# Reading an Acidic, Greasy Groove: A Nanobody Against a PepSY Domain Protein

The target is a PepSY domain-containing protein from Alphaproteobacteria, possibly shown here as a single domain. The binder is a nanobody, a single antibody domain that reaches its target mainly through three loops, CDR1, CDR2 and CDR3. Residues are numbered sequentially along each chain as shown.

Target sequence: MSTAVFGLFSSFGGLVANAQTSDVEDVKNLLAAQVRDQGHTCDEPQSATKEENLSKPDEEVWDLECEDATYRVKLVPDMAAEIEKIE

Starting nanobody sequence: QVQLQESGGGLVQAGGSLRLTCALSERSPSIVALGWFRQPPGKEREFVASLIPILRSTHYTDSVKGRFTISRDNAENTLYLQMNSLKTEDTAVYYCAAALVLTISDSELFDYWGQGTQVTVSS

Folding the sequences together gives this model.
């Protein structure tokens, strides 16, 4: 049941690929827009990763890799996202 | 312009449940965050819960964790707040709001607001 169901979901590559592509592109584009809106460059966003180890229940951390640098985007309560360039 | 309208408020006994609904007038790809805020009697408006759909993340103020659930129905373009185990301190006017930028709870970054719906929890 578990493996077969997961495997069947994988064999629907077109649907899974579309969902994965949409999710990855949407997150990447959202973070890049935020980084640029807050005054950073972010040349050609390449990937976005949630940093589970750095995230807390009230602080969500994402790393956005751009061609020029990596930007750490921290979502914190009651303020704008904190952005750190970590090249 | 997106317009927000809350419904579902009312009078409820402590320990009870209530489900708030926020209808959005249109689907807008520019909306980044959706949230619920409340203003208790004689107090400033405070954050309750938020949802960032693209990141699949939800956040709650400490006093409602485990009791309130924020969710969204894309098909009906509707935001919900399920409120369980209600307490008298939950009495407030509840507002839904939308932001065009990433924010968890900064009310100054939410550009669109509903009119509010009253929730009164009696002991």
């Amino acid at each position: 049941m578990s493996t077969a169901v997961f495997g069947l979901f994988s064999s629907f590559g077109g649907l899974v690929a579309n969902a994965q592509t949409s999710d990855v592109e949407d997150v990447k584009n959202l973070l890049a827009a935020q980084v640029r809106d807050q005054g950073h460059t972010c040349d050609e966003p390449q990937s976005a990763t949630k940093e589970e180890n750095l995230s807390k229940p009230d602080e969500e951390v994402w790393d956005l890799e751009c061609e020029d640098a990596t930007y750490r985007v921290k979502l914190v309560p009651d303020m704008a996202a904190e952005i750190e360039k970590i090249e | 312009q997106v317009q927000l309208q809350e419904s579902g408020g009312g009078l409820v006994q402590a320990g009870g449940s209530l489900r708030l609904t926020c209808a959005l007038s249109e689907r807008s790809p520019s909306i980044v965050a959706l949230g619920w805020f409340r203003q208790p009697p004689g107090k400033e408006r405070e954050f309750v819960a938020s949802l960032i759909p693209i990141l699949r993340s939800t956040h709650y103020t400490d006093s409602v964790k485990g009791r309130f659930t924020i969710s969204r129905d894309n098909a009906e373009n509707t935001l919900y707040l399920q409120m369980n185990s209600l307490k008298t301190e939950d009495t407030a006017v509840y507002y839904c709001a939308a932001a065009l930028v990433l924010t968890i709870s900064d009310s100054e970054l939410f550009d669109y607001w509903g009119q509010g719906t009253q929730v009164t929890v009696s002991s």

All structures and binding outcomes described here were computed; none was measured.

In the starting model, the nanobody sat against a target surface that combined oily and acidic patches. In CDR1, the binder's V32 rested on the target's L30. In CDR2, I54 lay against the target's D26, V27 and L30, while L55 touched V27, L30 and W62. Around these oily contacts stood polar ones: R56 formed a salt bridge with the target's D23, S57 hydrogen-bonded to E60, and H59 hydrogen-bonded to both E60 and the backbone of P57.

CDR3 covered the other side. The binder's L102 met the target's L30, Q34 and L75, and its backbone hydrogen-bonded to Q34. I104 touched L75 and V76, S105 hydrogen-bonded to the backbone of D78, D106 lay against D78 and M79 with its negative charge close to that of D78, and L109 rested on A80. This design was the first current lead.

## 1. Trial 1: L55E + L102N

Seemingly, the L55E + L102N variant's predicted affinity for the target was much lower than that of the current lead, which stayed in place. In the lead, L55 in CDR2 touched the target's V27, L30 and W62, and L102 in CDR3 touched L30, Q34 and L75. The model gave no dependable placement for either new side chain, so their contacts cannot be read. A likely reason for the large drop is that both replacements put polar or charged groups where oily ones had met a largely nonpolar surface. The pair does not show which mattered more.

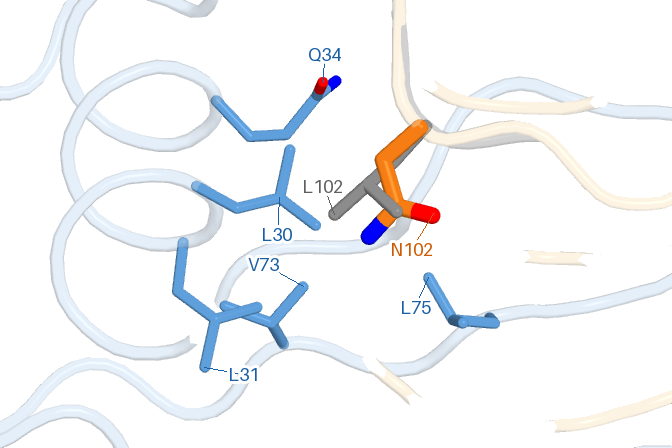
L102N from Trial 1, laid onto the earlier design's pose, with the old side chain in gray, the new one in orange and the target's L30, L31, Q34, V73 and L75 in blue. Only one of the repeated predictions is pictured each time, with dashes for its possible hydrogen bonds; the discussion ignores those that don't recur across predictions.

## 2. Trial 2: L34Y + V101T

The L34Y + V101T variant was predicted to bind the target less tightly than the current lead, which was kept. Residue 34, in CDR1, had no steady contact with the target as leucine or as tyrosine. In CDR3, V101 had only grazed the target's Q34 and D37; T101 grazed Q34 alone. The whole modelled pose also shifted. These small contact changes do not explain the result by themselves, and the shift cannot be assigned to either replacement.

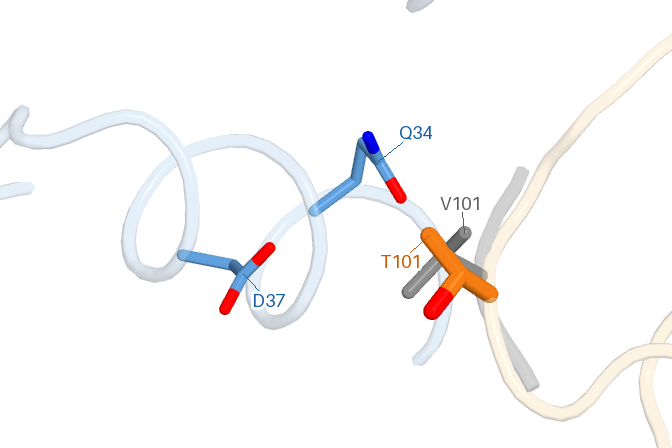
V101T, with the target's Q34 and D37.

## 3. Trial 3: L55I + L109K

It was binding to the target that was assessed for L55I + L109K, and the variant was predicted to bind far less strongly than the current lead, which remained unchanged. L55 had touched the target's V27, L30 and W62, and L109, in CDR3, had rested on A80. Neither new side chain could be placed with confidence. Isoleucine is as oily as leucine and similar in size, so lost greasiness at 55 is an unlikely cause. Side-chain shape at 55, the new charge at 109, or both may have contributed.

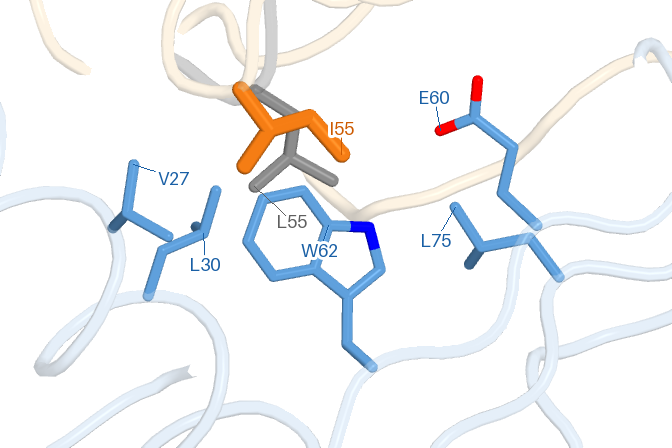
L55I, with the target's V27, L30, E60, W62 and L75.

## 4. Trial 4: V32K + R56H

The interface of V32K + R56H was predicted to be worse than that of the current lead, which stayed as it was. In CDR1, K32 still lay against the target's L30, as V32 had. In CDR2, R56 had made a salt bridge with the target's D23, whereas H56 only brushed that residue. Loss of this charge pairing probably contributed, though the lysine beside an oily leucine was tested at the same time.

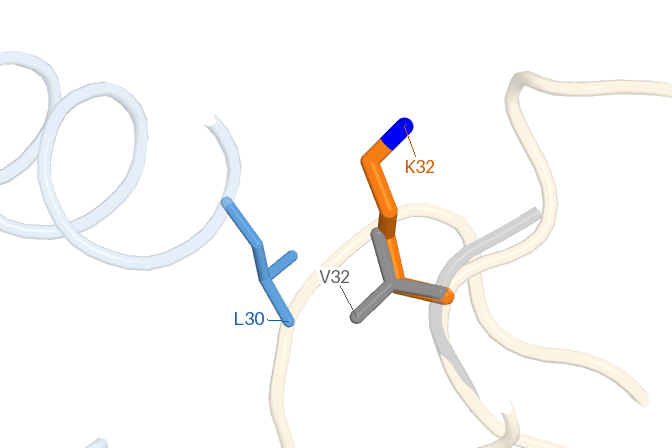
V32K, with the target's L30.

## 5. Trial 5: V101Q + D106A

Seemingly, the V101Q + D106A variant's predicted affinity for the target was higher than that of the current lead, so both replacements were carried forward. In CDR3, V101 had grazed the target's Q34 and D37; Q101 grazed only Q34. D106 had touched the target's D78 and M79 while holding a negative charge near the negative D78. A106 kept both contacts without that charge. Relief of the repulsion is a plausible reason for the gain, although V101Q was not tested separately.

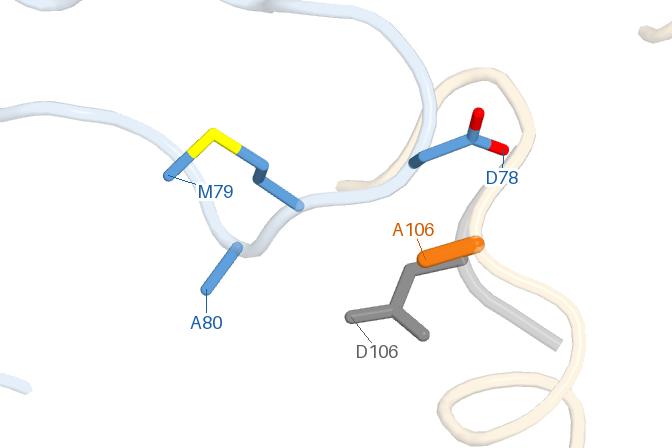
D106A, with the target's D78, M79 and A80.

## 6. Trial 6: S28N + L34F

The S28N + L34F variant was predicted to bind the target more tightly than the current lead, and it became the new lead, adding N28 and F34 to Q101 and A106. Both positions lie in CDR1, and neither had a steady target contact before or after the change. The contacts therefore do not explain the improvement. An indirect effect on the loop is possible but unproven, and the two replacements cannot be separated.

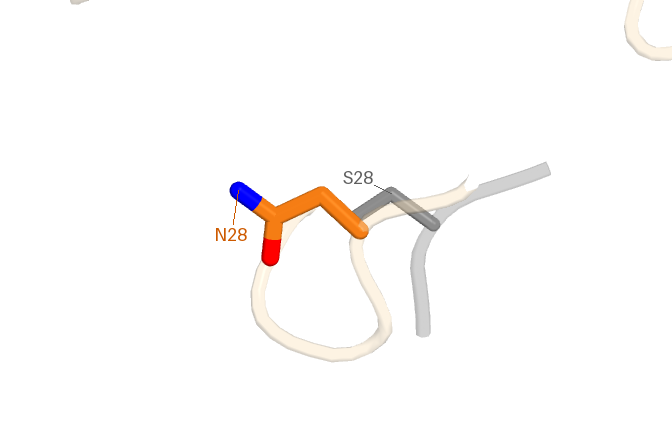
S28N, at a position with no target residue close enough to be drawn.

## 7. Trial 7: R56F + L109H

It was again binding to the target that was assessed, and R56F + L109H was predicted to bind far less strongly than the current lead, which was retained. In CDR2, R56 had paired with the target's D23; F56 had no steady target contact. In CDR3, H109 still rested on A80, as L109 had. Phenylalanine carries no charge with which to replace the salt bridge, a likely part of the loss. A contribution from histidine remains possible despite its preserved contact.

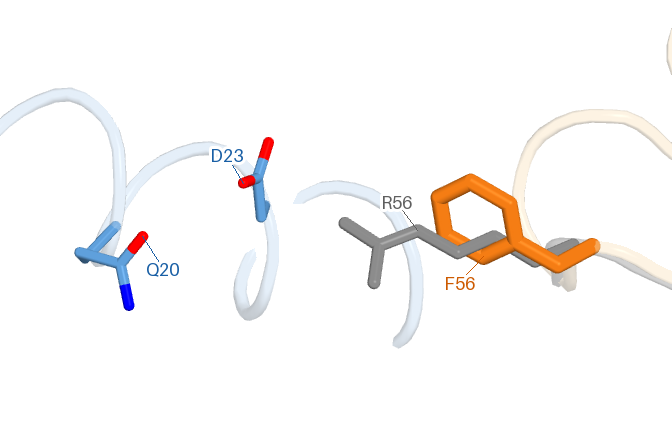
R56F, with the target's Q20 and D23.

## 8. Trial 8: R56N + L109R

The interface of R56N + L109R was predicted to be much worse than that of the current lead, which did not change. N56 is polar but uncharged, and it made no steady contact where R56 had formed its salt bridge with the target's D23. R109 still lay against A80. The missing charge pair at 56 again offers a reasonable explanation, but it was not isolated from the addition of a charge at 109.

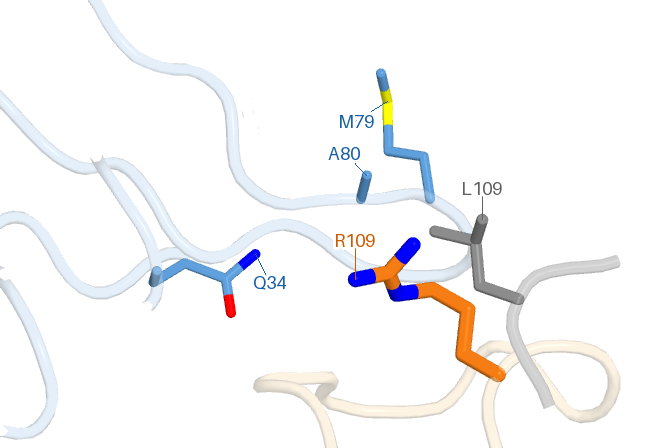
L109R, with the target's Q34, M79 and A80.

## 9. Trial 9: V32L + S105A

Seemingly, the V32L + S105A variant's predicted affinity for the target was much lower than that of the current lead, which stayed in place. L32 kept the CDR1 contact with the target's L30. In the lead, the side chain of S105 in CDR3 hydrogen-bonded to both the backbone and the side chain of D78. Alanine has no hydroxyl and could not replace those bonds, which probably weakened the fit.

CDR3 also settled differently. A105 touched the target's P77 and formed a backbone-to-backbone hydrogen bond with it; A106 gained a similar bond, and I104 gained contact with P77. In exchange, the backbone bond from L102 to Q34 disappeared, as did A106's contact with M79 and L109's with A80.

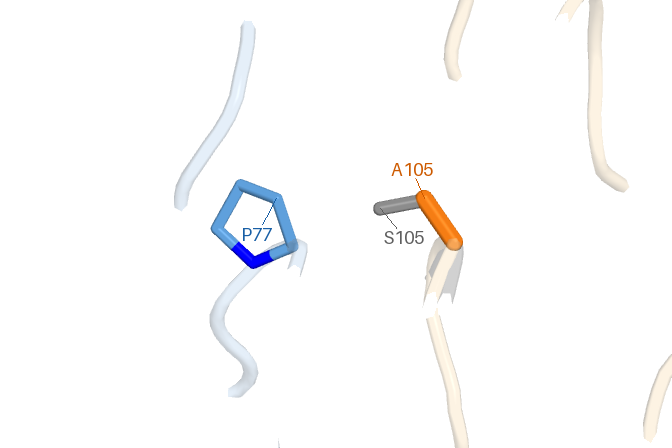
S105A, with the old binder laid onto the new pose and the target's P77 shown.

## 10. Trial 10: I54V + L102N

The I54V + L102N variant was predicted to bind the target far less tightly than the current lead, which was kept. I54, in CDR2, had touched the target's D26, V27 and L30; L102 had met L30, Q34 and L75, with a backbone hydrogen bond to Q34. Neither replacement received a dependable placement. Asparagine's polarity is a poor match for the oily part of the surface around 102, which may account for some of the loss, while the effect of the slightly smaller valine remains unresolved.

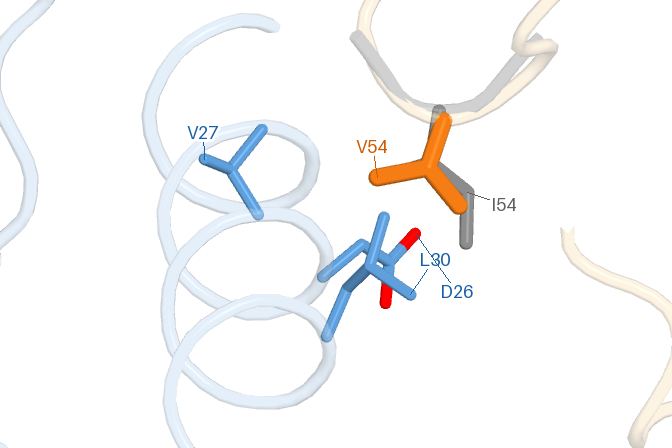
I54V from Trial 10, laid onto the earlier design's pose, with the target's D26, V27 and L30.

## 11. Trial 11: R56Q + S57A

Binding to the target was assessed for R56Q + S57A, and the variant was predicted to bind less strongly than the current lead, which stood. Q56 made no steady contact in place of the R56 salt bridge with the target's D23. Next to it, S57 had hydrogen-bonded to E60, while A57 merely grazed that residue. Both replacements removed a polar interaction with an acidic target residue, a likely cause of the decline, but their shares cannot be divided.

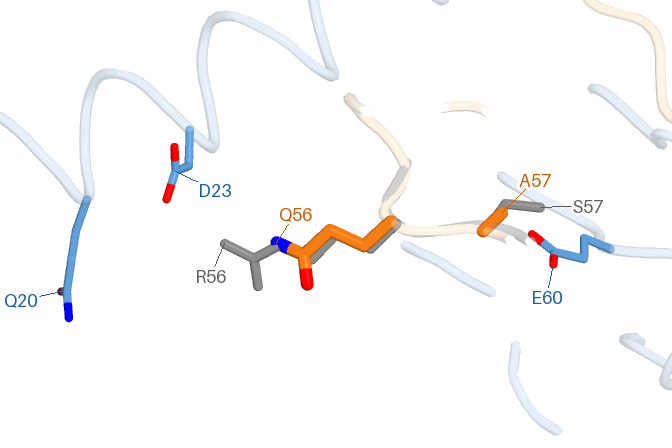
R56Q and S57A, with the target's Q20, D23 and E60.

## 12. Trial 12: I54F + S105I

The interface of I54F + S105I was predicted to be much worse than that of the current lead, which remained in place. I54 had touched the target's D26, V27 and L30, and S105 had hydrogen-bonded to the backbone and side chain of D78. Neither new side chain could be placed reliably. Isoleucine at 105 lacks the hydroxyl needed for those bonds, which probably hurt; the larger aromatic ring at 54 may also have fitted poorly.

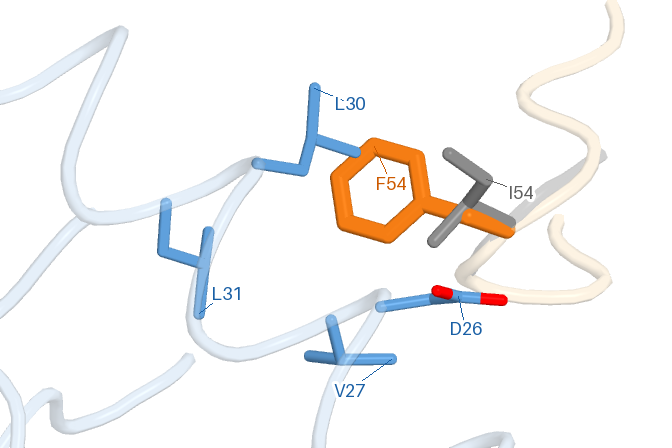
I54F, laid onto the earlier design's pose, with the target's D26, V27, L30 and L31.

## 13. Trial 13: I52Q + L109I

Seemingly, the I52Q + L109I variant's predicted affinity for the target was lower than that of the current lead, which was unchanged. In CDR2, I52 had lightly touched the target's L30 and L75; Q52 lightly touched E60 instead. I109 kept the contact with A80. Elsewhere, H59 lost its hydrogen bond to the backbone of P57. Exchanging an oily side chain for a polar one near L30 and L75 may have contributed, but the retained A80 contact does not clear L109I of blame.

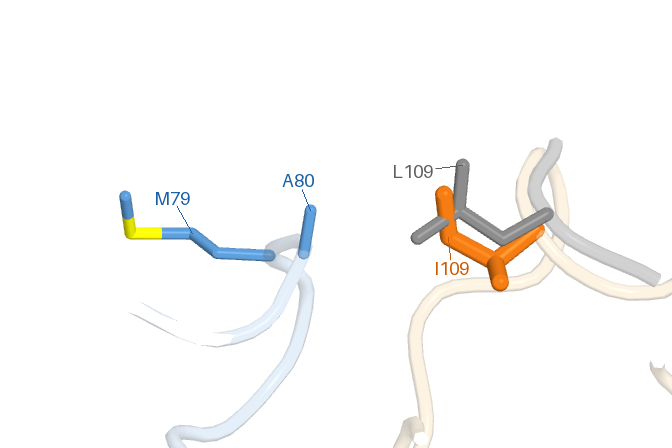
L109I, with the target's M79 and A80.

## 14. Trial 14: Q101K + T103W

The Q101K + T103W variant was predicted to bind the target far less tightly than the current lead, which held its place. Both positions are in CDR3. Q101 had grazed the target's Q34, whereas K101 formed a salt bridge with D37. T103 had grazed M79, whereas W103 lay against M79 and A80. Yet A106 lost its contact with M79, and L109 lost its contact with A80. The bulky tryptophan may have displaced these neighbors, so the new contacts came at a cost.

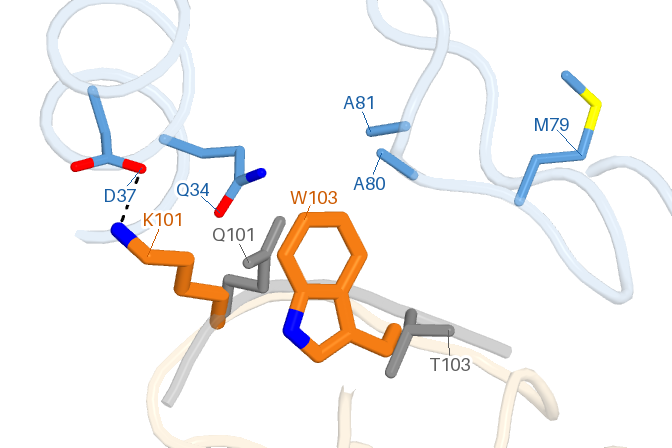
T103W and Q101K, with the target's Q34, D37, M79, A80 and A81.

## 15. Trial 15: L55Q + L109W

Binding to the target was assessed for L55Q + L109W, and the variant was predicted to bind far less strongly than the current lead, which stayed. L55 had touched the target's V27, L30 and W62, and L109 had rested on A80. Neither Q55 nor W109 had a trustworthy modelled position. Glutamine's polarity probably suited the oily surroundings of 55 poorly, though the much larger side chain at 109 could also have caused harm.

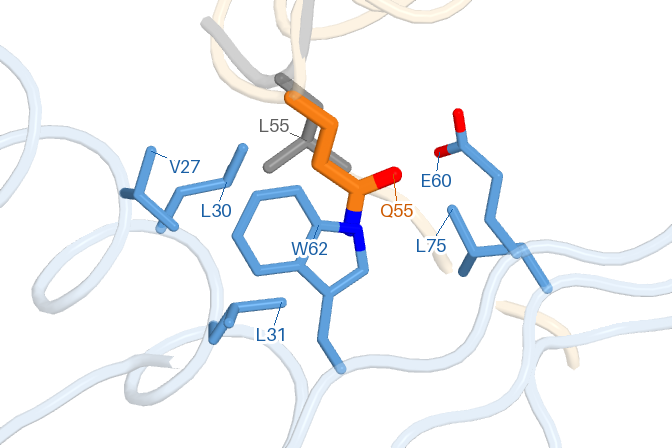
L55Q, laid onto the earlier design's pose, with the target's V27, L30, L31, E60, W62 and L75.

## 16. Trial 16: I54V + S57P

The interface of I54V + S57P was predicted to be much worse than that of the current lead, which was retained. V54 kept all of I54's contacts, with the target's D26, V27 and L30. P57 touched E60 but, lacking a hydroxyl, could not replace the hydrogen bond S57 had made there, a likely factor in the loss. H59's bond to the backbone of P57 on the target and I104's contact with V76 also disappeared.

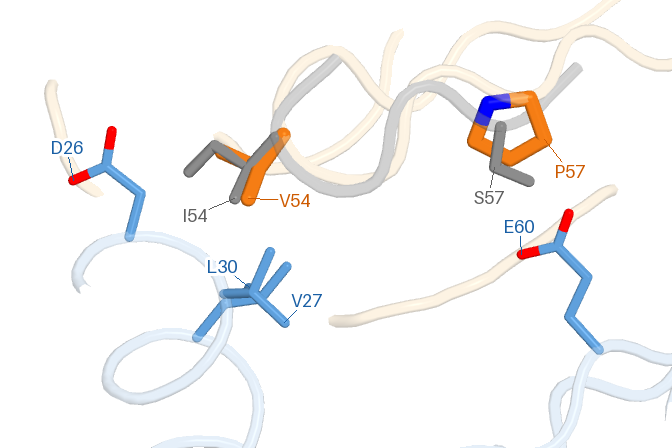
I54V and S57P, with the target's D26, V27, L30 and E60.

## 17. Trial 17: L102M + I104R

Seemingly, the L102M + I104R variant's predicted affinity for the target was much lower than that of the current lead, which was not replaced. L102 had touched the target's L30, Q34 and L75 and hydrogen-bonded to Q34 through its backbone; I104 had touched L75 and V76. Neither new side chain was placed with confidence. Arginine's charge is probably a poor match for those oily neighbors at 104, while the milder change to methionine was not tested alone.

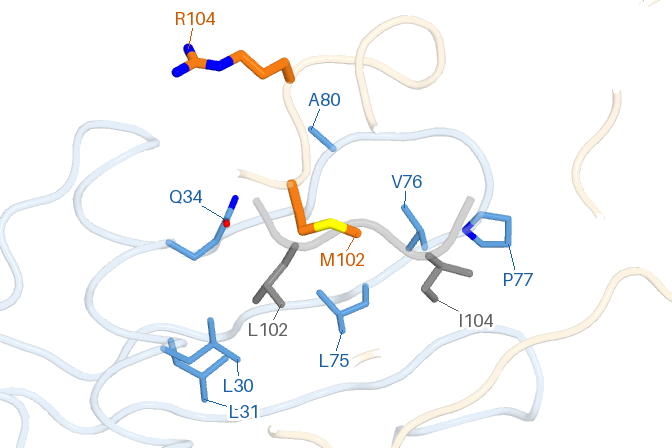
L102M and I104R, laid onto the earlier design's pose, with the target's L30, L31, Q34, L75, V76, P77 and A80.

## The overall best design

The best design was the lead established in Trial 6. It differs from the start by S28N, L34F, V101Q and D106A, and its predicted binding was far better than the starting design's. Its modelled interface carries moderate confidence.

Final nanobody sequence: QVQLQESGGGLVQAGGSLRLTCALSERNPSIVAFGWFRQPPGKEREFVASLIPILRSTHYTDSVKGRFTISRDNAENTLYLQMNSLKTEDTAVYYCAAALQLTISASELFDYWGQGTQVTVSS

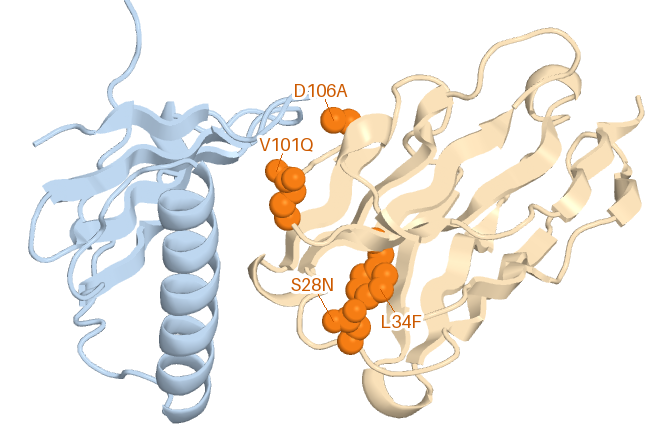
The whole final complex, with the target in pale blue, the binder in pale orange and the side chains that differ from the start as orange spheres.

## What this target wants from a binder

The predictions favor an oily core framed by selective polar contacts. In the binder, L55, I54, L102 and I104 supply that core against the target's V27, L30, W62, L75 and V76. Leucine was the best side chain tested at 55 and 102, and isoleucine at 54 and 104. Polar or charged replacements there always accompanied large predicted losses, and even similar oily ones brought no gain, though every test also changed another position.

Around the core, the predictions favor a positive charge at 56 facing the target's D23: histidine, phenylalanine, asparagine and glutamine all accompanied weaker predicted binding. They also favor small hydroxyl side chains at 57, near E60, and at 105, near D78. At 106, a small uncharged residue appears preferable to an acid beside D78.

Positions 32 and 109 call for more caution. Valine and leucine remained the best choices tested, but replacements often kept their contacts while the paired variants still fared worse. The contacts alone do not explain why.

The main things to avoid are negative charge near the target's acids, polar groups in the oily core, and bulk in CDR3 that may displace its neighbors. A new salt bridge, like the one from K101 to D37, is not enough if other contacts are lost. Finally, the gain that came with S28N + L34F is a reminder that replacements away from the interface can matter in the predictions, even when no contact shows how.